# Minibinder variants against a Sphingomonadaceae STAS/SEC14 protein

The target was a STAS/SEC14 domain-containing protein from Sphingomonadaceae.

Target sequence: MLTIDVADDGLVELVVDGAISREDYDRVVATLEAQFATHRKVNVVEIVRAFGGIAPALWWQEVKWSFGHLDRFGRCAMVTDSGWIGPVARTLGAMLPIELRTFGTNELAAARAWARGSD

Starting binder sequence: SDNMTPEELEEAIEKVYEEVEEEYEESEPDEFAKVVYFLLGAVKKRFLDGVKKSDNEAEKREALIFLLASLRPFKEELKRARQ

Backbone model:
């Protein structure tokens, strides 16, 4: 299950709570591409409440798409208490040309403020 | 894979990663594949170190299954790049 919200200022919020389907992936891509049409860089907050998995072929498709659009992302906040998702995200943020930061689930307000550039 | 122990998953990951290394050396990877290969090495180490320290067995299993599922499609991509 994946929920998408787009704020008036273009901030995209994603809530992952379960498995990610192809329909979920397609909705995320369509949303981000719509935001790219009006924003040179798009800020994102991804909230992982529970990760239920993703089909490997779909995951690989997501990776390829994301790498082709790295320059279109502004600040990316990952909100999670997971013992493995947070550390992996921090490693990716240190190695890729993206502004990625991790937050605990009790820091959601800070994550939103940072992602908007209003920290 | 559904019935694998954490130890069996870790062994499978190491084996598949070695196969990825072999395919990478024999392939003509594009810039995307080079970046992915470099990141997989760094992420694998961090991932396995972090998993060994975790108290949450279900989370450890979830993480190991996800890492293994990520490596296999990349190996197949490298095979196609050998042409």
């Amino acid at each position: 299950m994946l929920t998408i919200d787009v704020a008036d200022d273009g901030l995209v919020e994603l809530v992952v709570d379960g498995a990610i389907s192809r329909e979920d992936y397609d909705r995320v891509v369509a949303t981000l591409e719509a935001q790219f049409a009006t924003h040179r860089k798009v800020n994102v907050v991804e909230i992982v409440r529970a990760f239920g998995g993703i089909a490997p072929a779909l995951w690989w498709q997501e990776v390829k798409w994301s790498f082709g659009h790295l320059d279109r992302f502004g600040r990316c906040a990952m909100v999670t208490d997971s013992g493995w998702i947070g550390p992996v995200a921090r490693t990716l943020g240190a190695m890729l040309p993206i502004e990625l930061r991790t937050f605990g689930t009790n820091e959601l307000a800070a994550a939103r403020a940072w992602a908007r550039g209003s920290d | 894979s559904d019935n694998m122990t954490p130890e069996e998953l870790e062994e499978a990951i190491e084996k598949v990663y070695e196969e990825v290394e072999e395919e990478y050396e024999e392939s003509e990877p594009d810039e995307f594949a080079k970046v992915v290969y470099f990141l997989l090495g760094a992420v694998k180490k961090r991932f396995l170190d972090g998993v060994k320290k975790s108290d949450n067995e279900a989370e450890k299993r979830e993480a190991l299954i996800f890492l293994l599922a990520s490596l296999r499609p990349f190996k197949e991509e490298l095979k196609r790049a050998r042409q």

All structures and outcomes described here were computed predictions, and none was measured experimentally.

## Binder helices 2 and 3 against target M95, W84 and F67

The L39R mutant, altered in binder helix 2, ranked level with the starting design, which remained the incumbent. Leucine had lain against target L92, M95 and L96, whereas arginine kept only M95. Binder V43 also lost target V88, while binder S70 gained a backbone hydrogen bond to target W60. That bond may have offset the lost nonpolar packing.

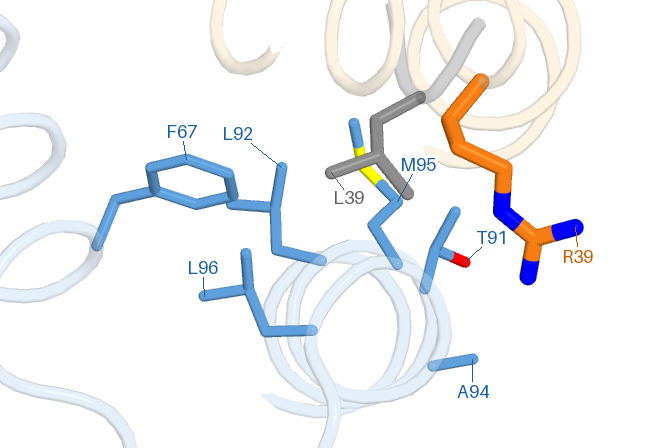
L39R is shown with the old side chain in gray, the new one in orange, and target residues including L92, M95 and L96 in blue. In every panel, a dashed line is a polar contact in that particular model; the text goes by what most predictions agree on, which may be fewer bonds.

A63T, in helix 3, was disfavored by the calculation. Alanine had rested against target W84, and the mutant could not be placed reliably on the target. The branched, more polar threonine may have fitted poorly beside the indole ring.

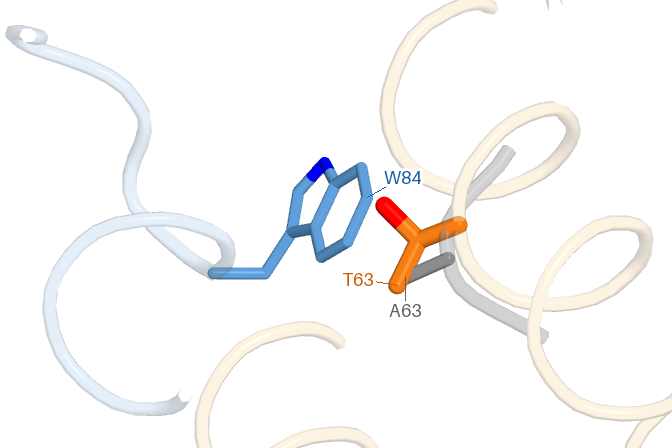
A63T is shown beside target W84.

With V35I, in helix 2, predicted affinity was essentially unchanged, and valine was retained. Both side chains contacted target F67, so the extra carbon apparently added little.

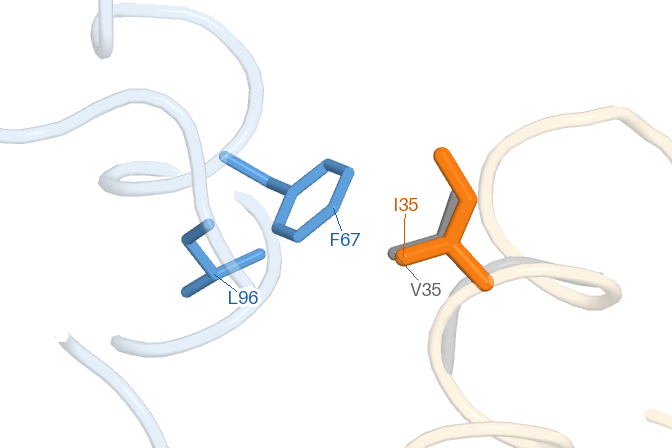
V35I is shown with target F67 and L96.

G50I, also in helix 2, raised predicted affinity sharply, and this mutant became the incumbent. Glycine had made no consistent contact, whereas isoleucine reached target W84 and P87. Covering these rings, perhaps together with replacing a residue that tends to destabilize helices, appeared to outweigh two losses: binder V43 against target V88, and the hydrogen bond from binder E59 to target S82.

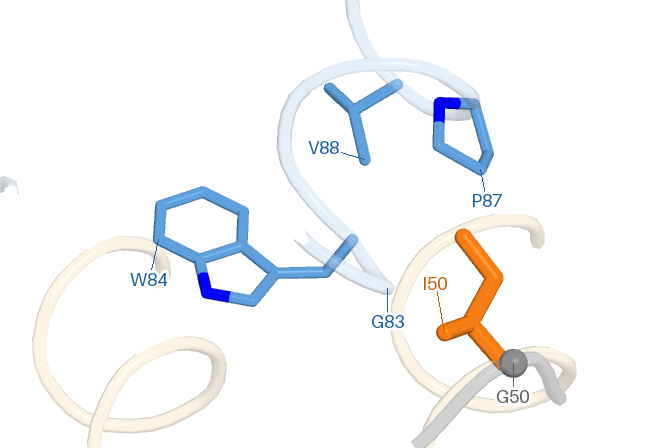
G50I is shown with target G83, W84, P87 and V88.

The helix 3 mutation A63Y ranked lower than the new incumbent. Tyrosine kept alanine's contact with target W84 and added V88. Binder F47 gained target P87 and T91, and binder E59 met target S82, but binder F47 and I50 both lost W84. The bulky ring probably crowded its neighbors away from that tryptophan.

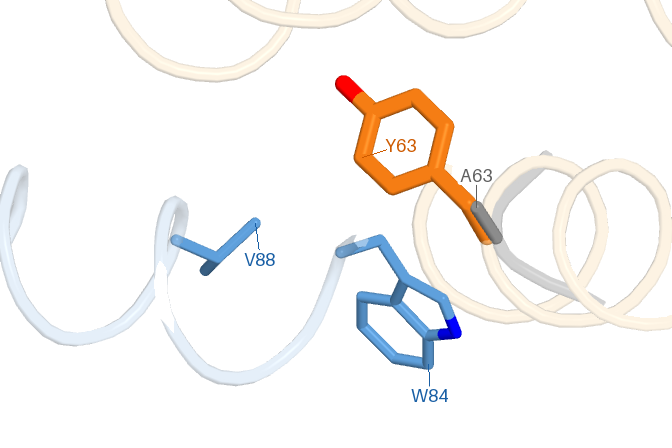
A63Y is shown with target W84 and V88.

## The aromatic surface around target W60, W59 and F51

Predicted affinity fell with F32E, in helix 2. Phenylalanine had spanned target W60, K64 and F67, but glutamate retained only F67 and formed no salt bridge with the lysine. Binder P73 also lost target W60, although binder S70 gained packing against target W59. This largely aromatic patch seemed to suit a ring better than a carboxylate.

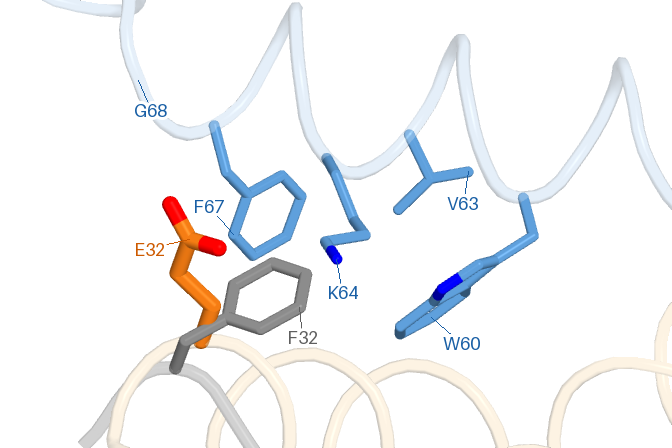
F32E is shown with target W60, V63, K64 and F67.

The calculation disfavored F66V, in helix 3. Valine touched the same target residues as phenylalanine, namely F51, W59 and W84. Being much smaller, it presumably filled the space among these rings less completely.

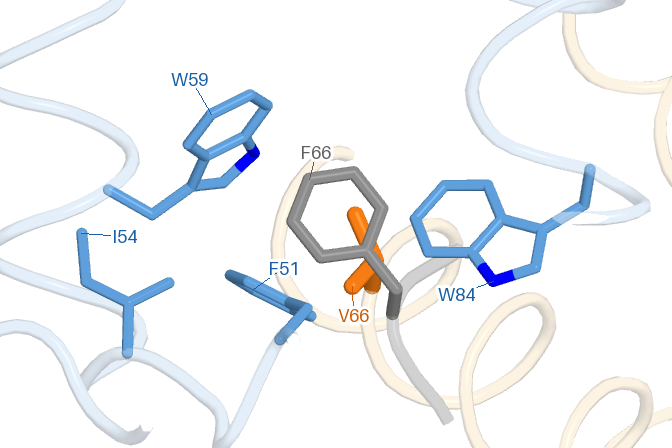
F66V is shown among target F51, I54, W59 and W84.

E62M, one turn earlier in the same helix, ranked below the incumbent. Glutamate had both hydrogen-bonded to target W84 and lain against it, while methionine instead contacted target F51 and G52. Binder E59 regained its hydrogen bond to target S82, but this apparently did not make up for losing a polar partner for the indole.

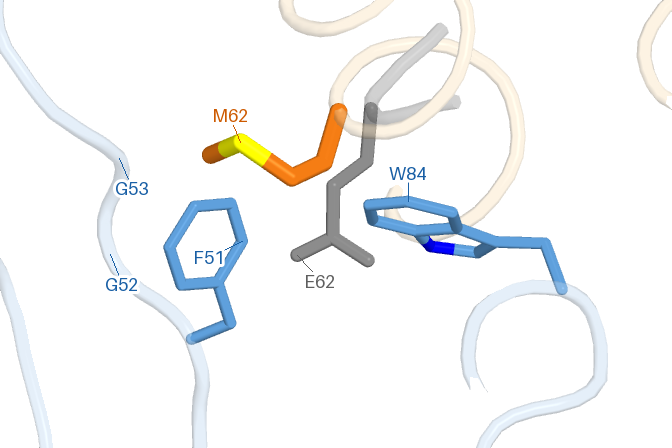
E62M is shown with target F51, G52, G53 and W84.

F66I lowered predicted affinity. Isoleucine preserved the contacts with target F51, W59 and W84, yet binder V36 and E77 lost target W60, and binder P73 lost target P56. As with valine, a branched aliphatic group seemed a poor substitute for the ring, and here it may also have shifted how the binder sat.

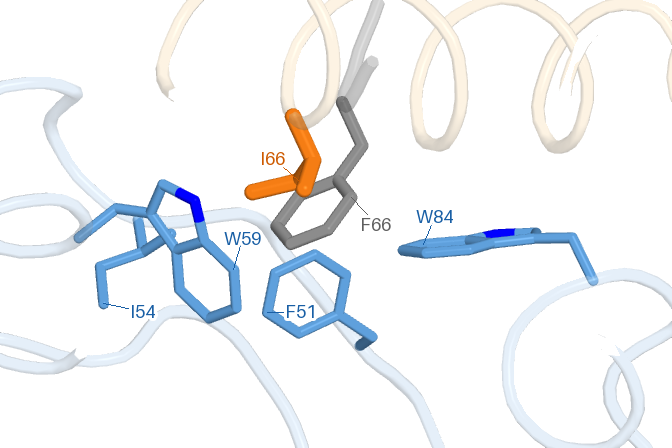
F66I is shown among target F51, I54, W59 and W84.

The F66R mutant ranked far below the incumbent. No dependable bound arrangement emerged, so its contacts could not be assessed. A likely cause was the cost of burying a charge where phenylalanine had fitted among target F51, W59 and W84.

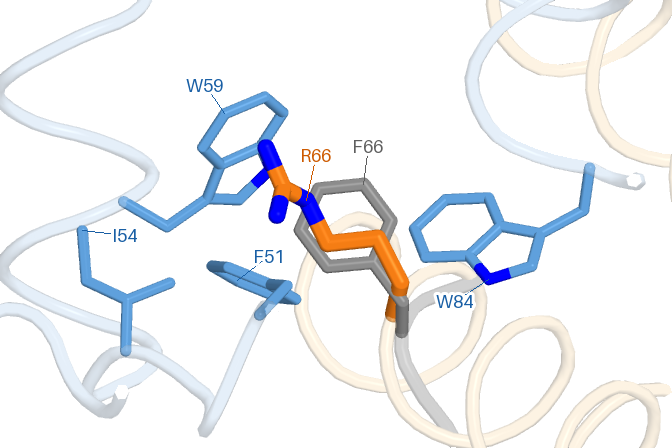
F66R is shown with target F51, I54, W59 and W84.

F74L, further along helix 3, was neither favored nor disfavored and was not carried forward. Leucine met target W60 as phenylalanine had, and binder F32 gained target V63. A nonpolar side chain without a ring appeared sufficient here.

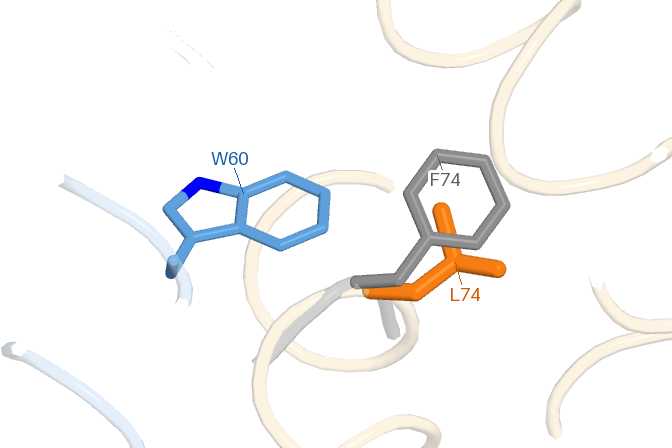
F74L is shown beside target W60.

## Positions facing target M95 and P56

With A42L, in helix 2, predicted affinity fell. Both residues contacted target M95, and the mutant added packing between binder F32 and target V63 and a salt bridge between binder E77 and target K64. These contacts did not explain the decline.

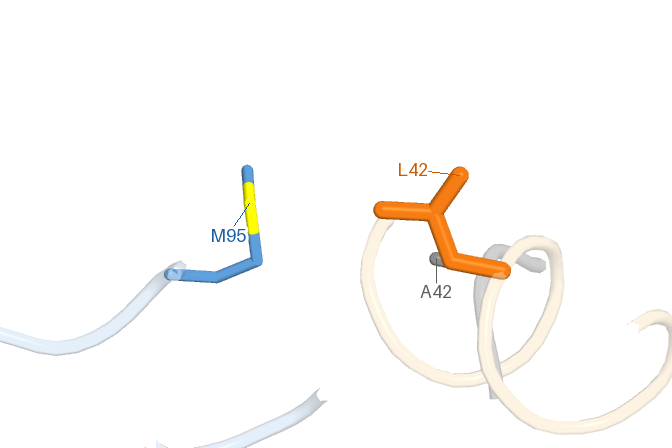
A42L is shown beside target M95.

A69W, in helix 3, was disfavored. Like alanine, tryptophan contacted only target P56, although the salt bridge from binder E77 to target K64 appeared again. The large ring found no additional partner and may have been difficult to accommodate.

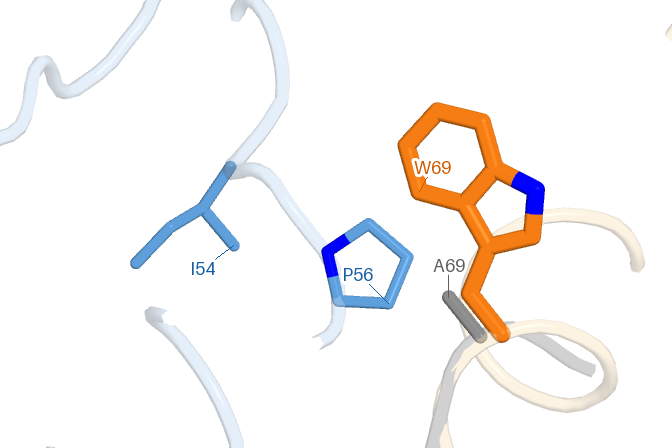
A69W is shown with target I54 and P56.

The helix 2 mutation F38K ranked higher and joined G50I in the incumbent. Phenylalanine had lain against target M95, whereas lysine only grazed it, so no new contact accounted for the gain. The position may have been exposed enough to suit a flexible, charged side chain better than a hydrophobic ring.

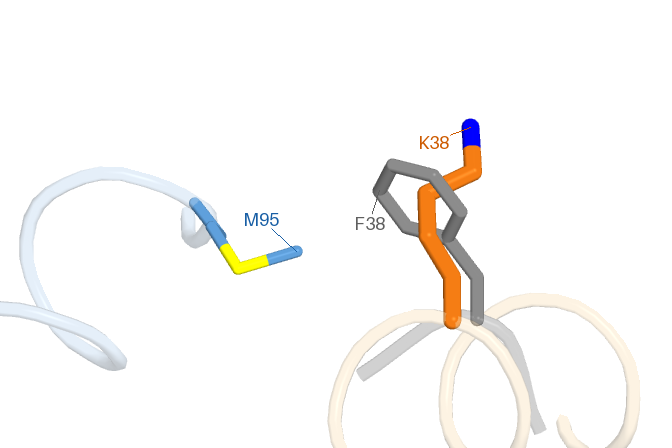
F38K is shown beside target M95.

## Packing at target W84, V88 and P56

A63Y, now tested on the G50I+F38K background, lowered predicted affinity. Tyrosine again extended from target W84 to V88, and binder E59 gained target S82. However, binder V43, I50 and E62 lost target L92, W84 and F51, respectively. The repeated separation of I50 from W84 supported the inference that bulk at binder position 63 disturbed nearby packing.

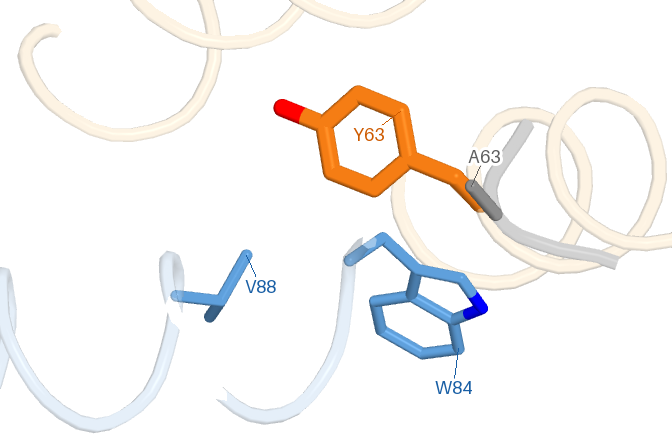
A63Y is shown next to target W84 and V88.

The A69G mutant ranked about equal to the incumbent, and alanine was kept in helix 3. Removing the methyl group left only a marginal contact with target P56. Together with the tryptophan result, this suggested that staying small mattered more here than touching the proline.

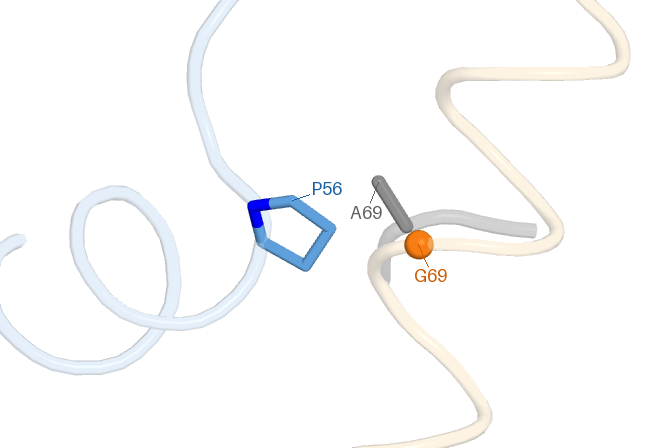
A69G is shown beside target P56.

F47I, in helix 2, was favored by the calculation and was adopted. Phenylalanine had contacted target W84 and V88, while isoleucine kept only V88. Binder E62 also lost target F51, and binder F66 lost target I54. The contacts alone did not explain the improvement, although a smaller side chain may have eased crowding beside binder I50.

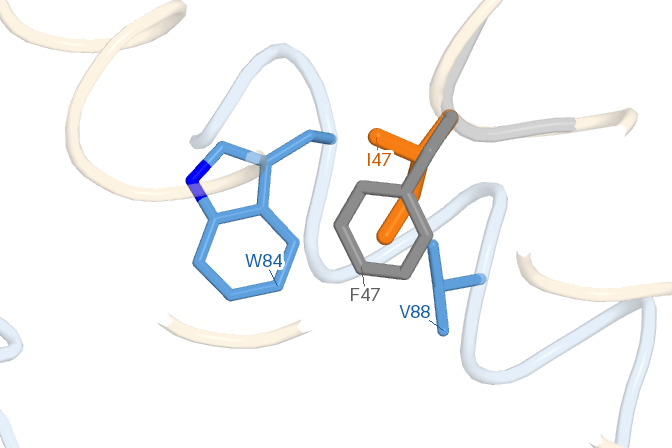
F47I is shown with target W84 and V88.

## The interface as a whole

The best design was G50I+F38K+F47I, which ranked far higher than the start and had a confidently predicted interface.

Final binder sequence: SDNMTPEELEEAIEKVYEEVEEEYEESEPDEFAKVVYKLLGAVKKRILDIVKKSDNEAEKREALIFLLASLRPFKEELKRARQ

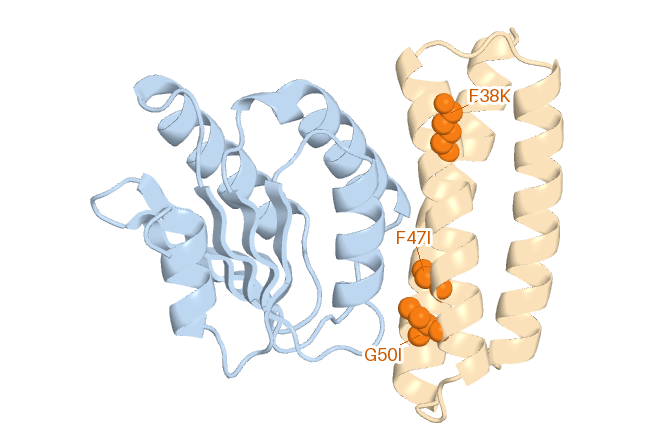
The final complex is shown with the target in pale blue, the binder in pale orange, and the side chains changed by G50I+F38K+F47I as orange spheres.

The predictions favored a binder that surrounded target W84 without crowding it. Isoleucine at binder position 50, reaching target W84 and P87, gave the largest gain. Around it, the preferred binder residues were a hydrogen-bonding glutamate at 62, a small alanine at 63, and isoleucine at 47 against target V88. Phenylalanine was favored at binder position 66, among target F51, W59 and W84, and at 32, against target W60, K64 and F67. Lysine outranked phenylalanine at binder position 38, while 35, 39 and 74 each tolerated the one substitution tried.

The changes to avoid in the binder, according to the calculation, were a charge in place of the ring at 32 or 66, smaller aliphatic residues at 66, methionine at 62, and added bulk at 42, 63 or 69, even when it brought extra contacts.